Mutations in a nanobody against a Haladaptatus DUF7344 domain-containing protein

The target is a DUF7344 domain-containing protein from Haladaptatus: MDHGLPLSRSFDVLSHYRRRLVLYHLLETFDGAVHHDALAEIIVNETDGMEVTAETHDRAMTSLRHVHFPKLADAGLIESGREENTVRLRTLPTMVERLLDLSSDYEMGTPSRR

The starting nanobody, numbered sequentially, is: QLQLVESGGGLVQPGGSLRLSCEASGFSFLIKAMAWYRQAPGKQRELVAFIVFRGQTKYADSVKGRFTISRDNAKNTVYLQMNSLRPEDTAIYYCAKLDLWGGSPEADYWGKGTPVTVSS

The two are predicted to dock like this:
Amino acid sequence: MDHGLPLSRSFDVLSHYRRRLVLYHLLETFDGAVHHDALAEIIVNETDGMEVTAETHDRAMTSLRHVHFPKLADAGLIESGREENTVRLRTLPTMVERLLDLSSDYEMGTPSRR
Amino acid sequence: QLQLVESGGGLVQPGGSLRLSCEASGFSFLIKAMAWYRQAPGKQRELVAFIVFRGQTKYADSVKGRFTISRDNAKNTVYLQMNSLRPEDTAIYYCAKLDLWGGSPEADYWGKGTPVTVSS
């Protein structure tokens, strides 16, 4: 029986809020693709609560390129092309979709749900 | 057992309104992009309206200002409000689940469709 991605790996890849934010933002686009810089800005704004500066952007970009994009790509959830500076969504395994459905309902709801 | 069940089609006079509904089941509805397509006799199926996770929308030029796509995530339902209907809107309307893989939206599942006829 092929489930696409083992349960433990699904939990691991989705365990970090920044990786979930990357996937949420890709799901919010009309073509499933986004430039690296836009993702770095989202990370700074949504996780750090800080204004985007050269320093905060570089720190977020380093985290994305060296930790989060590799984990997402190794799990088969995205494609990341260095030459294009674009992250593209892949077809998500069913378990990942169910977990994102649950997590987005919890963490992307109205402010009163905090 | 993925299902998309359209309803609300029918016969209407020019200038009239219809509201189409599409009830979805068997997949994680909240995060999925959804669309309405239509196919007139002898024509290719065309995208009418497109709604993504968290509600952003896009429309074909021919329906902008007259049609509104929306979703009710609590009911797993997508709607198409069609106002100021014209004879050229006559078609079978299909609800679709979209796959965003590859940087371009493509329908990976359609419902059976609901016919809309606009005529005197």
């Amino acid at each position: 029986m092929d489930h696409g991605l083992p349960l433990s790996r699904s939990f691991d890849v989705l365990s970090h809020y920044r990786r979930r934010l990357v996937l949420y933002h890709l799901l919010e686009t009309f073509d499933g693709a986004v430039h690296h810089d836009a993702l770095a800005e989202i990370i700074v704004n949504e996780t750090d609560g800080m204004e985007v500066t050269a320093e905060t952007h570089d720190r977020a970009m380093t985290s994305l390129r060296h930790v989060h994009f590799p984990k997402l790509a190794d799990a088969g959830l995205i494609e990341s092309g260095r030459e294009e500076n674009t992250v593209r969504l892949r077809t998500l395994p069913t378990m990942v979709e169910r977990l994102l459905d649950l997590s987005s309902d919890y963490e992307m709801g109205t402010p009163s749900r905090r | 057992q993925l299902q998309l069940v359209e309803s609300g089609g029918g016969l209407v006079q020019p200038g009239g309104s219809l509201r189409l509904s599409c009830e979805a089941s068997g997949f994680s509805f909240l995060i999925k992009a959804m669309a309405w397509y239509r196919q007139a006799p002898g024509k290719q199926r065309e995208l009418v309206a497109f709604i993504v996770f968290r509600g952003q929308t896009k429309y074909a030029d021919s329906v902008k200002g007259r049609f509104t796509i929306s979703r009710d995530n609590a009911k797993n339902t997508v709607y198409l409000q069609m106002n100021s209907l014209r004879p050229e809107d006559t078609a079978i309307y299909y609800c679709a689940k979209l796959d965003l893989w590859g940087g371009s939206p493509e329908a990976d599942y359609w419902g059976k469709g609901t016919p809309v006829t606009v005529s005197s």

Nothing here is measured; every structure and every outcome is a computed prediction.

Is the F29M mutant worse at binding the target than the starting design? Prediction: no, it is about equivalent. Binder F29, in CDR1, only grazes target D101, and methionine makes no lasting contact. A hydrogen bond to D101 passes from the binder's L30 backbone to its S28, apparently an even trade. The starting design remains the current lead.

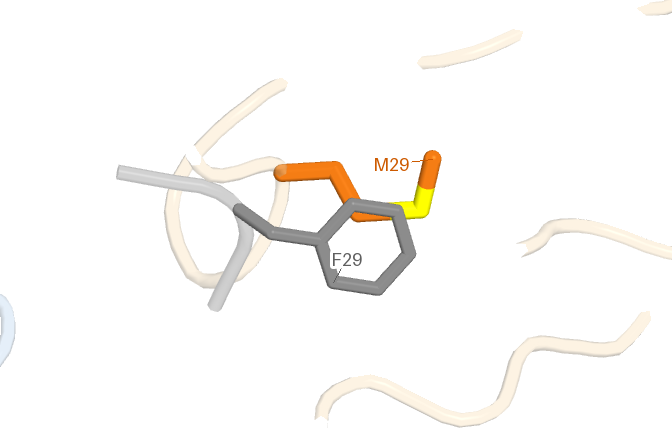
F29M, with no target residue near enough to draw; close-ups show the old side chain in gray, the new in orange and target residues in blue. Here and below, any dashes link polar atoms that lie close in one sampled model; a bond that most other predictions lack is treated as absent in the text.

Is the S28Q mutant a weaker or stronger partner for the target? Prediction: weaker, it appears. Binder S28, in CDR1, rests against target E97 and D101. The mutant cannot be placed reliably, so we can only infer that glutamine is too long for this spot.

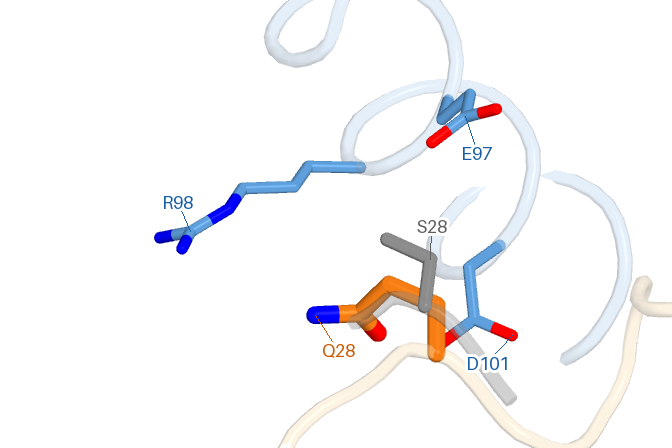
S28Q with target E97, R98 and D101.

Does R54G weaken or strengthen the association with the target? Prediction: it weakens it greatly. Binder R54, in CDR2, forms a salt bridge with target E28 and lies against M108. Glycine removes that side chain and may loosen the loop, but the mutant's binding position is too uncertain to reveal the cause.

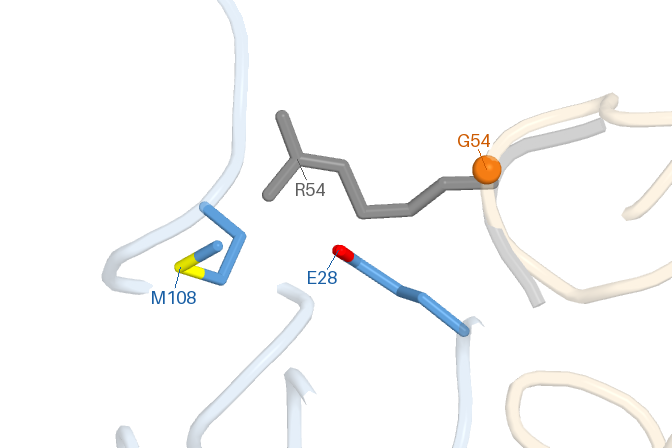
R54G laid onto the earlier design's pose, with target E28 and M108.

Is the Q56K mutant worse at binding than the current lead? Prediction: no, it is far better. Glutamine and lysine at this CDR2 position both lean on target F30, while binder D99 gains a contact with target T91. Those contacts hardly explain so large a gain, though the positive charge may suit an acidic surface that includes target E28. Q56K is carried forward.

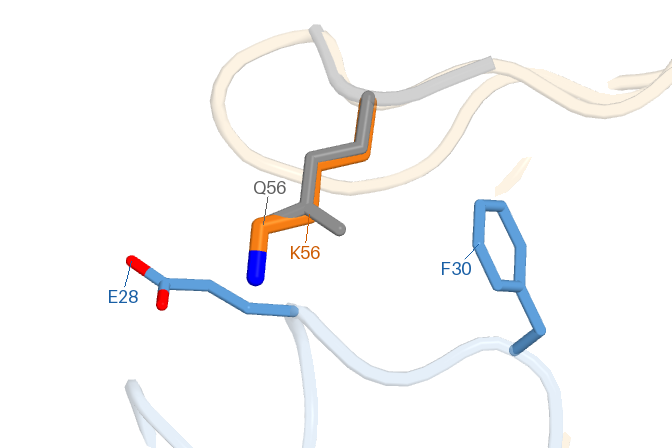
Q56K with target E28 and F30.

Is the I31T+L100V mutant a weaker or stronger partner? Prediction: much weaker, it appears. Binder I31, in CDR1, nestles against target L27, E97 and L100, while the binder's own L100, in CDR3, meets target G32. The mutant has no dependable placement. Both mutations reduce hydrophobic surface, a plausible cost, but neither can be blamed alone.

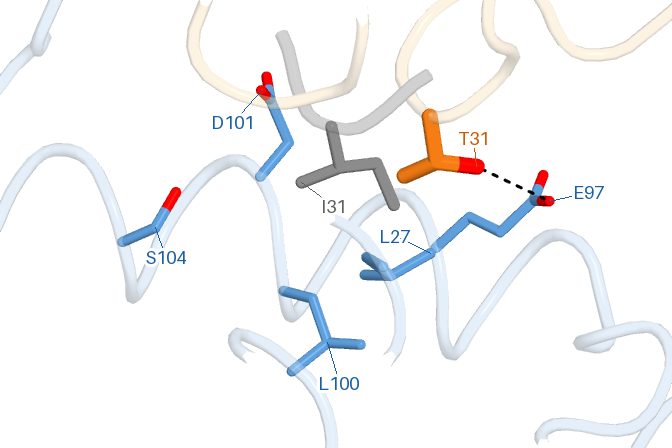
I31T with target L27, E97, L100, D101 and S104.

Does L100N weaken or strengthen the association? Prediction: it weakens it. Where binder L100 sits against target G32, asparagine only brushes L27, G32 and L89, and binder D99 loses its hydrogen bond and packing with target T91. A hydrophobic side chain here may help seat CDR3.

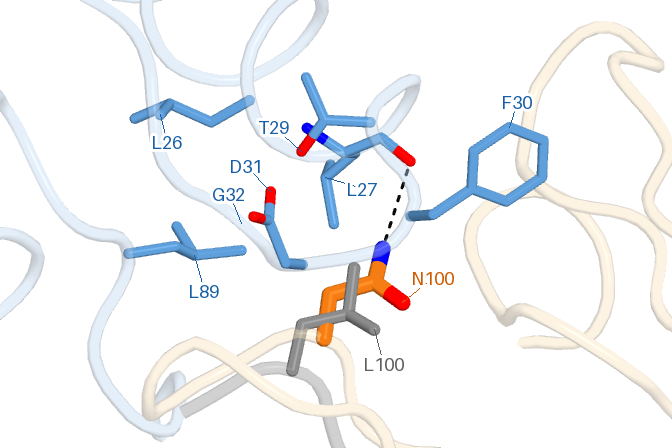
L100N with nearby target residues, including L27, G32 and L89.

Is the G103R mutant worse at binding than the current lead? Prediction: yes, it is worse. Binder G103, in CDR3, makes a backbone-to-backbone hydrogen bond with target D31. Arginine holds no consistent contact, and binder D99 lets go of target T91. Glycine may permit a loop shape that other residues adopt less easily.

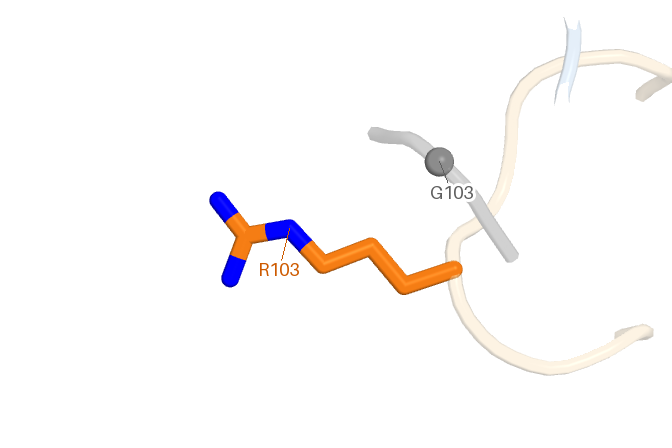
G103R, with the old binder laid onto the new pose and no target residue near enough to draw.

Is the G103S mutant, with a much smaller side chain than arginine, a weaker or stronger partner than the current lead? Prediction: weaker, it appears. Serine merely skims target D31, without the backbone bond. Binder L100 gains packing with target L27, while binder D99 loses its packing with target T91. That even serine is costly suggests this position favors glycine's backbone freedom.

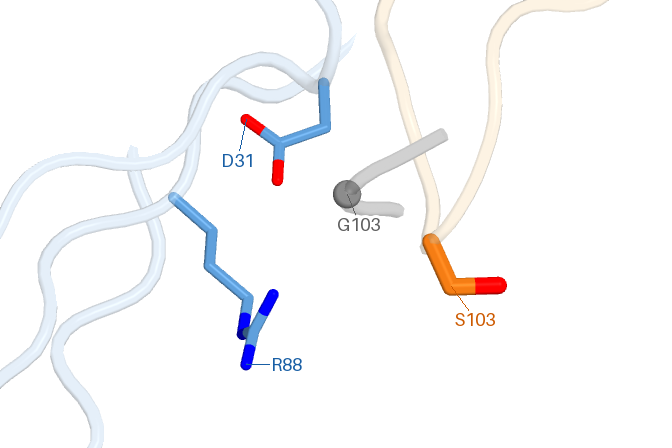
G103S with target D31 and R88.

Does F53V weaken or strengthen the association? Prediction: it weakens it sharply. The ring of binder F53, in CDR2, lies among target Y24, L27, E28 and S104, all in helices. No trustworthy arrangement emerges with valine, which is probably too short to span them.

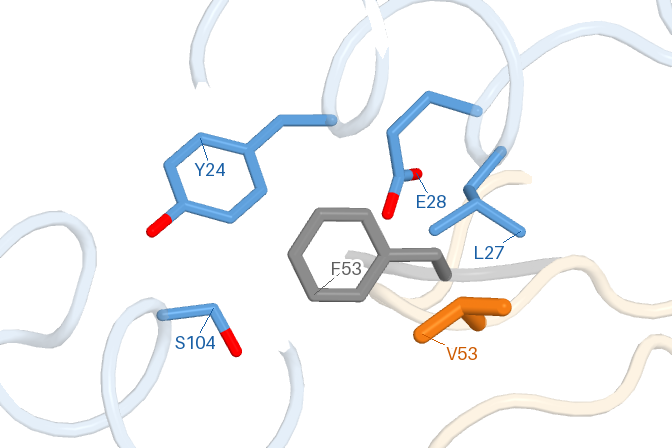
F53V with target Y24, L27, E28 and S104.

Is the D99E+S104F mutant, with two changes in CDR3, worse at binding than the current lead? Prediction: no, it is roughly equivalent. Binder D99 hydrogen-bonds to target T91, whereas the longer glutamate approaches the like charge of target E97. Binder position 104 goes from a faint contact with target D31 to a bond between their backbones. The effects may cancel, and neither mutation is kept.

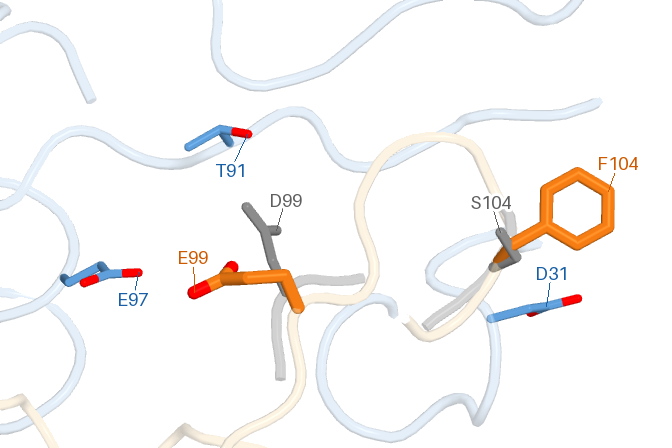
D99E+S104F with target D31, T91 and E97.

Is the R54G+W101S mutant a weaker or stronger partner? Prediction: stronger, it appears. In CDR3, serine keeps the tryptophan's contacts with target R90 and T91 and adds a hydrogen bond to T91. Binder G54 gives up the salt bridge and scarcely reaches target E28, so that bridge cannot be essential. R54G alone fares badly in the starting design, but Q56K is now present too, so W101S cannot take sole credit. Both mutations join the current lead.

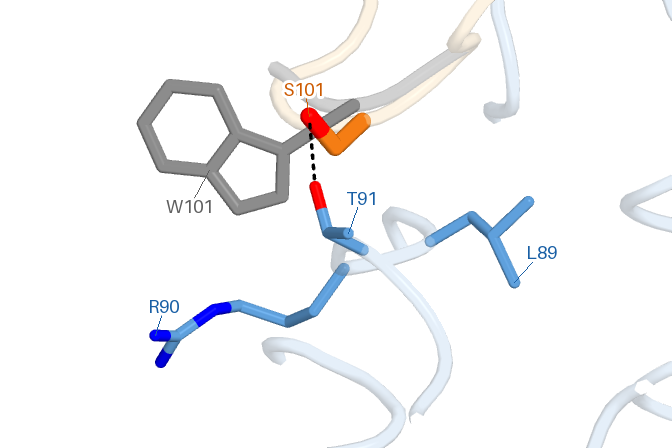
W101S with target L89, R90 and T91.

Does L30R weaken or strengthen the association? Prediction: it strengthens it. Binder L30, in CDR1, touches target D105 and bonds to D101 through its backbone. Arginine lies along both aspartates and hydrogen-bonds to target S104, including its backbone. Next door, binder I31 trades its backbone bond to D101 for packing and loses target L27. A long, positive side chain seems well matched to this acidic helix, and L30R is kept.

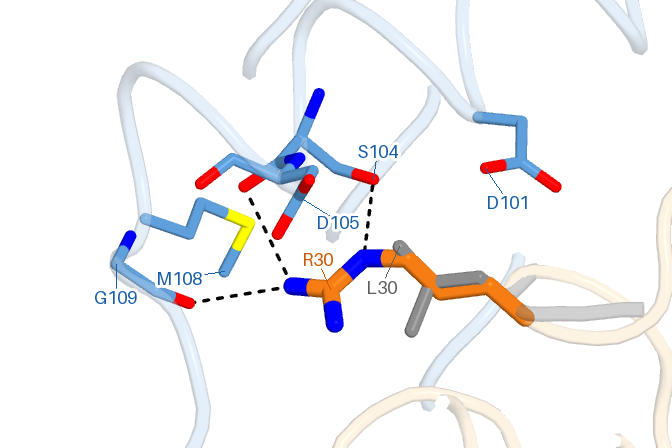
L30R with target D101, S104, D105, M108 and G109.

Is the R30H+F53Y mutant worse at binding than the current lead? Prediction: yes, it is worse. Histidine hydrogen-bonds to target D101 and D105 but lacks arginine's packing and its bonds to target S104. Tyrosine gains a bond to that serine and loses target M108. Reduced positive charge or a poorly accommodated hydroxyl could be responsible; the pair does not tell us which.

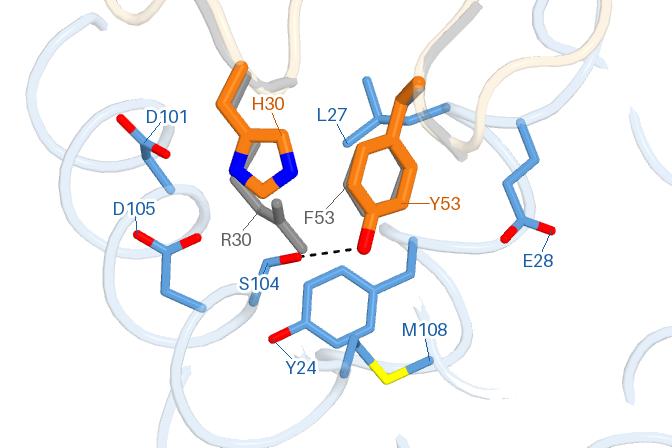
R30H+F53Y with target Y24, L27, E28, D101, S104, D105 and M108.

Is the S28K mutant a weaker or stronger partner? Prediction: far weaker, it appears. Binder S28 fits against target E97 and D101, and with lysine the complex has no convincing geometry. Together with S28Q, this suggests that small size matters more here than complementary charge.

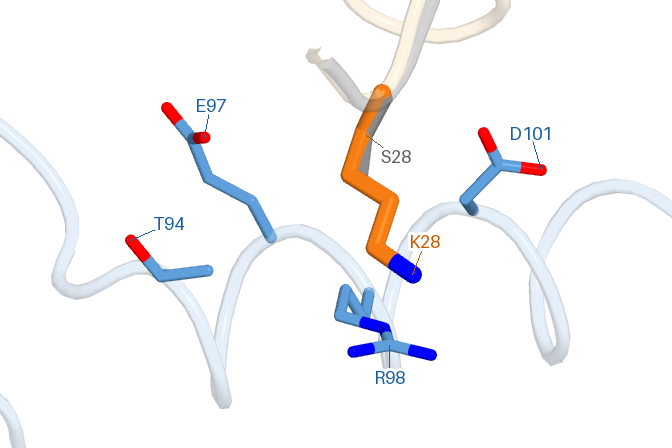
S28K laid onto the earlier design's pose, with target T94, E97, R98 and D101.

Does V52N weaken or strengthen the association? Prediction: it weakens it. Binder V52, in CDR2, contacts target E28 and F30. Asparagine stays against E28 and hydrogen-bonds to the backbone of target E28 and T29, but loses F30. The new bonds apparently do not repay the lost hydrophobic contact.

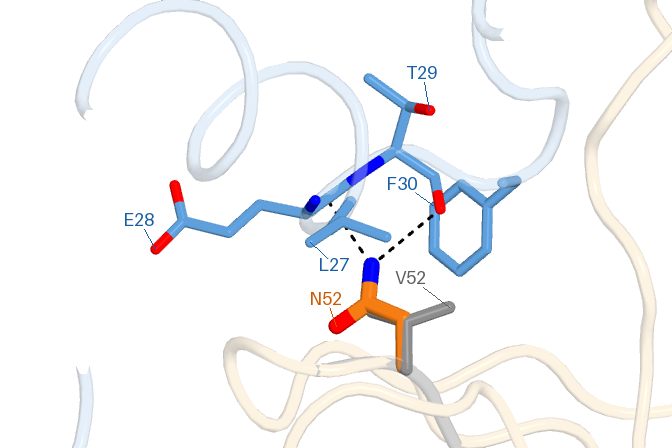
V52N with target L27, E28, T29 and F30.

Is the T57I+S101R mutant worse at binding than the current lead? Prediction: yes, it is worse. Binder position 57, in CDR2, hardly meets target F30 either way, and arginine at 101 preserves serine's contact with target R90 and bond to T91. Binder G103 gains a backbone bond with target D31, while binder D99 loses its bond to T91. These contacts leave the decline unexplained.

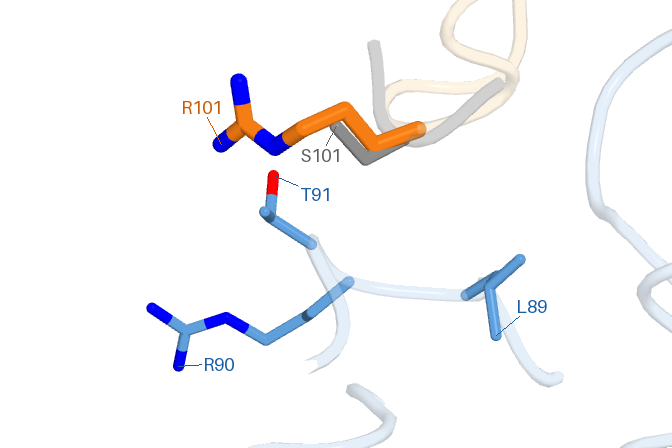
S101R with target L89, R90 and T91.

Is the K32H mutant a weaker or stronger partner? Prediction: apparently neither. The salt bridge from binder K32, in CDR1, to target E97 gives way to a hydrogen bond and packing, which seem an adequate substitute even though binder D99 loses its bond to target T91. The current lead keeps lysine.

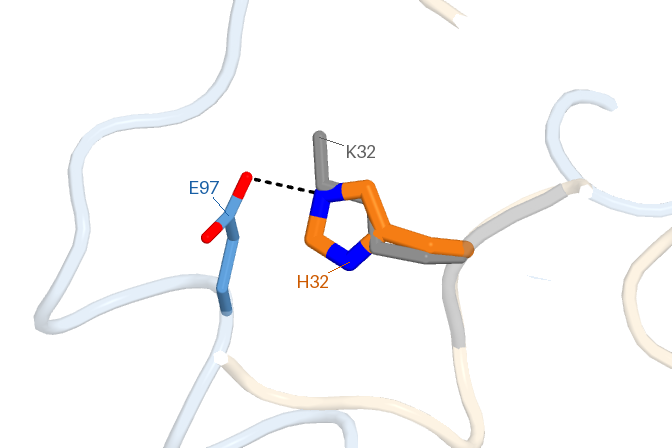
K32H with target E97.

Does F53G weaken or strengthen the association? Prediction: it weakens it severely. Binder F53 contacts target Y24, L27, E28, S104 and M108, and glycine retains only a glancing touch on E28. In CDR1, binder S28, R30 and I31 also lose packing with target E97, D101 and L100, respectively. The ring probably anchors more than its own loop.

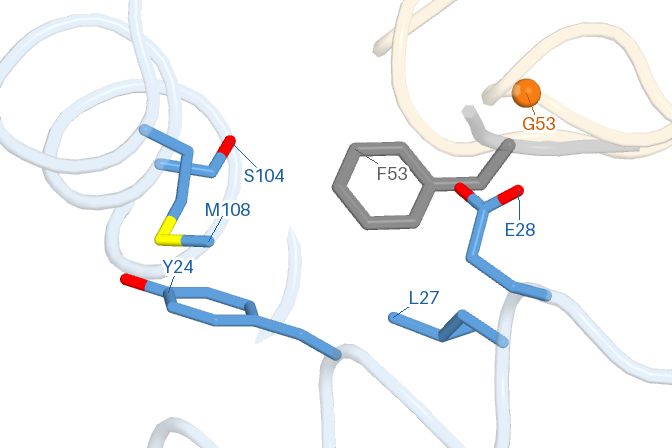
F53G with target Y24, L27, E28, S104 and M108.

The best design overall carries L30R+R54G+Q56K+W101S. It is predicted to bind far better than the starting design, with a confidently modelled interface. Its sequence is: QLQLVESGGGLVQPGGSLRLSCEASGFSFRIKAMAWYRQAPGKQRELVAFIVFGGKTKYADSVKGRFTISRDNAKNTVYLQMNSLRPEDTAIYYCAKLDLSGGSPEADYWGKGTPVTVSS

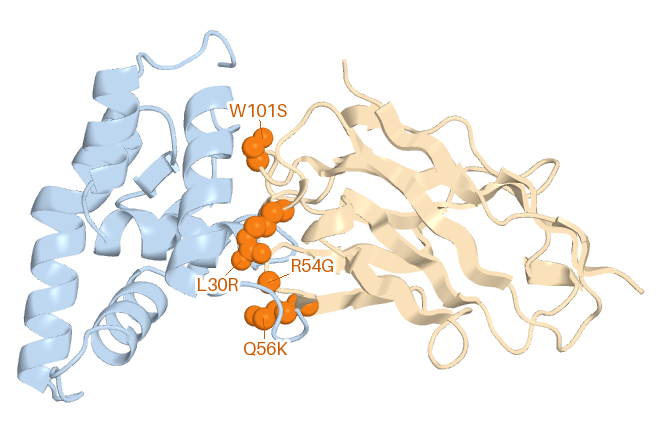
The whole final complex, with the target in pale blue, the binder in pale orange and side chains that differ from the start as orange spheres.

What, then, does this target want from a binder? In CDR2, the predictions favor phenylalanine at 53 against the target's helices, and hydrophobic V52 with lysine at 56 beside target F30, which binder F50 and K58 also contact. In CDR1, facing the target's acidic E97, D101 and D105, they favor a small serine at 28, arginine at 30, probably isoleucine at 31, and lysine or histidine at 32. In CDR3, they favor leucine at 100 and glycine at 103 near the target's D31 and G32. Serine at binder 101, bonded to target T91, is favored in the company of glycine at 54.

The predictions argue against shrinking binder F53, lengthening S28, replacing G103, or putting polar asparagine at 52 or 100. Positive charge seems to help only where the side chain fits, and an added hydrogen bond need not make up for lost packing.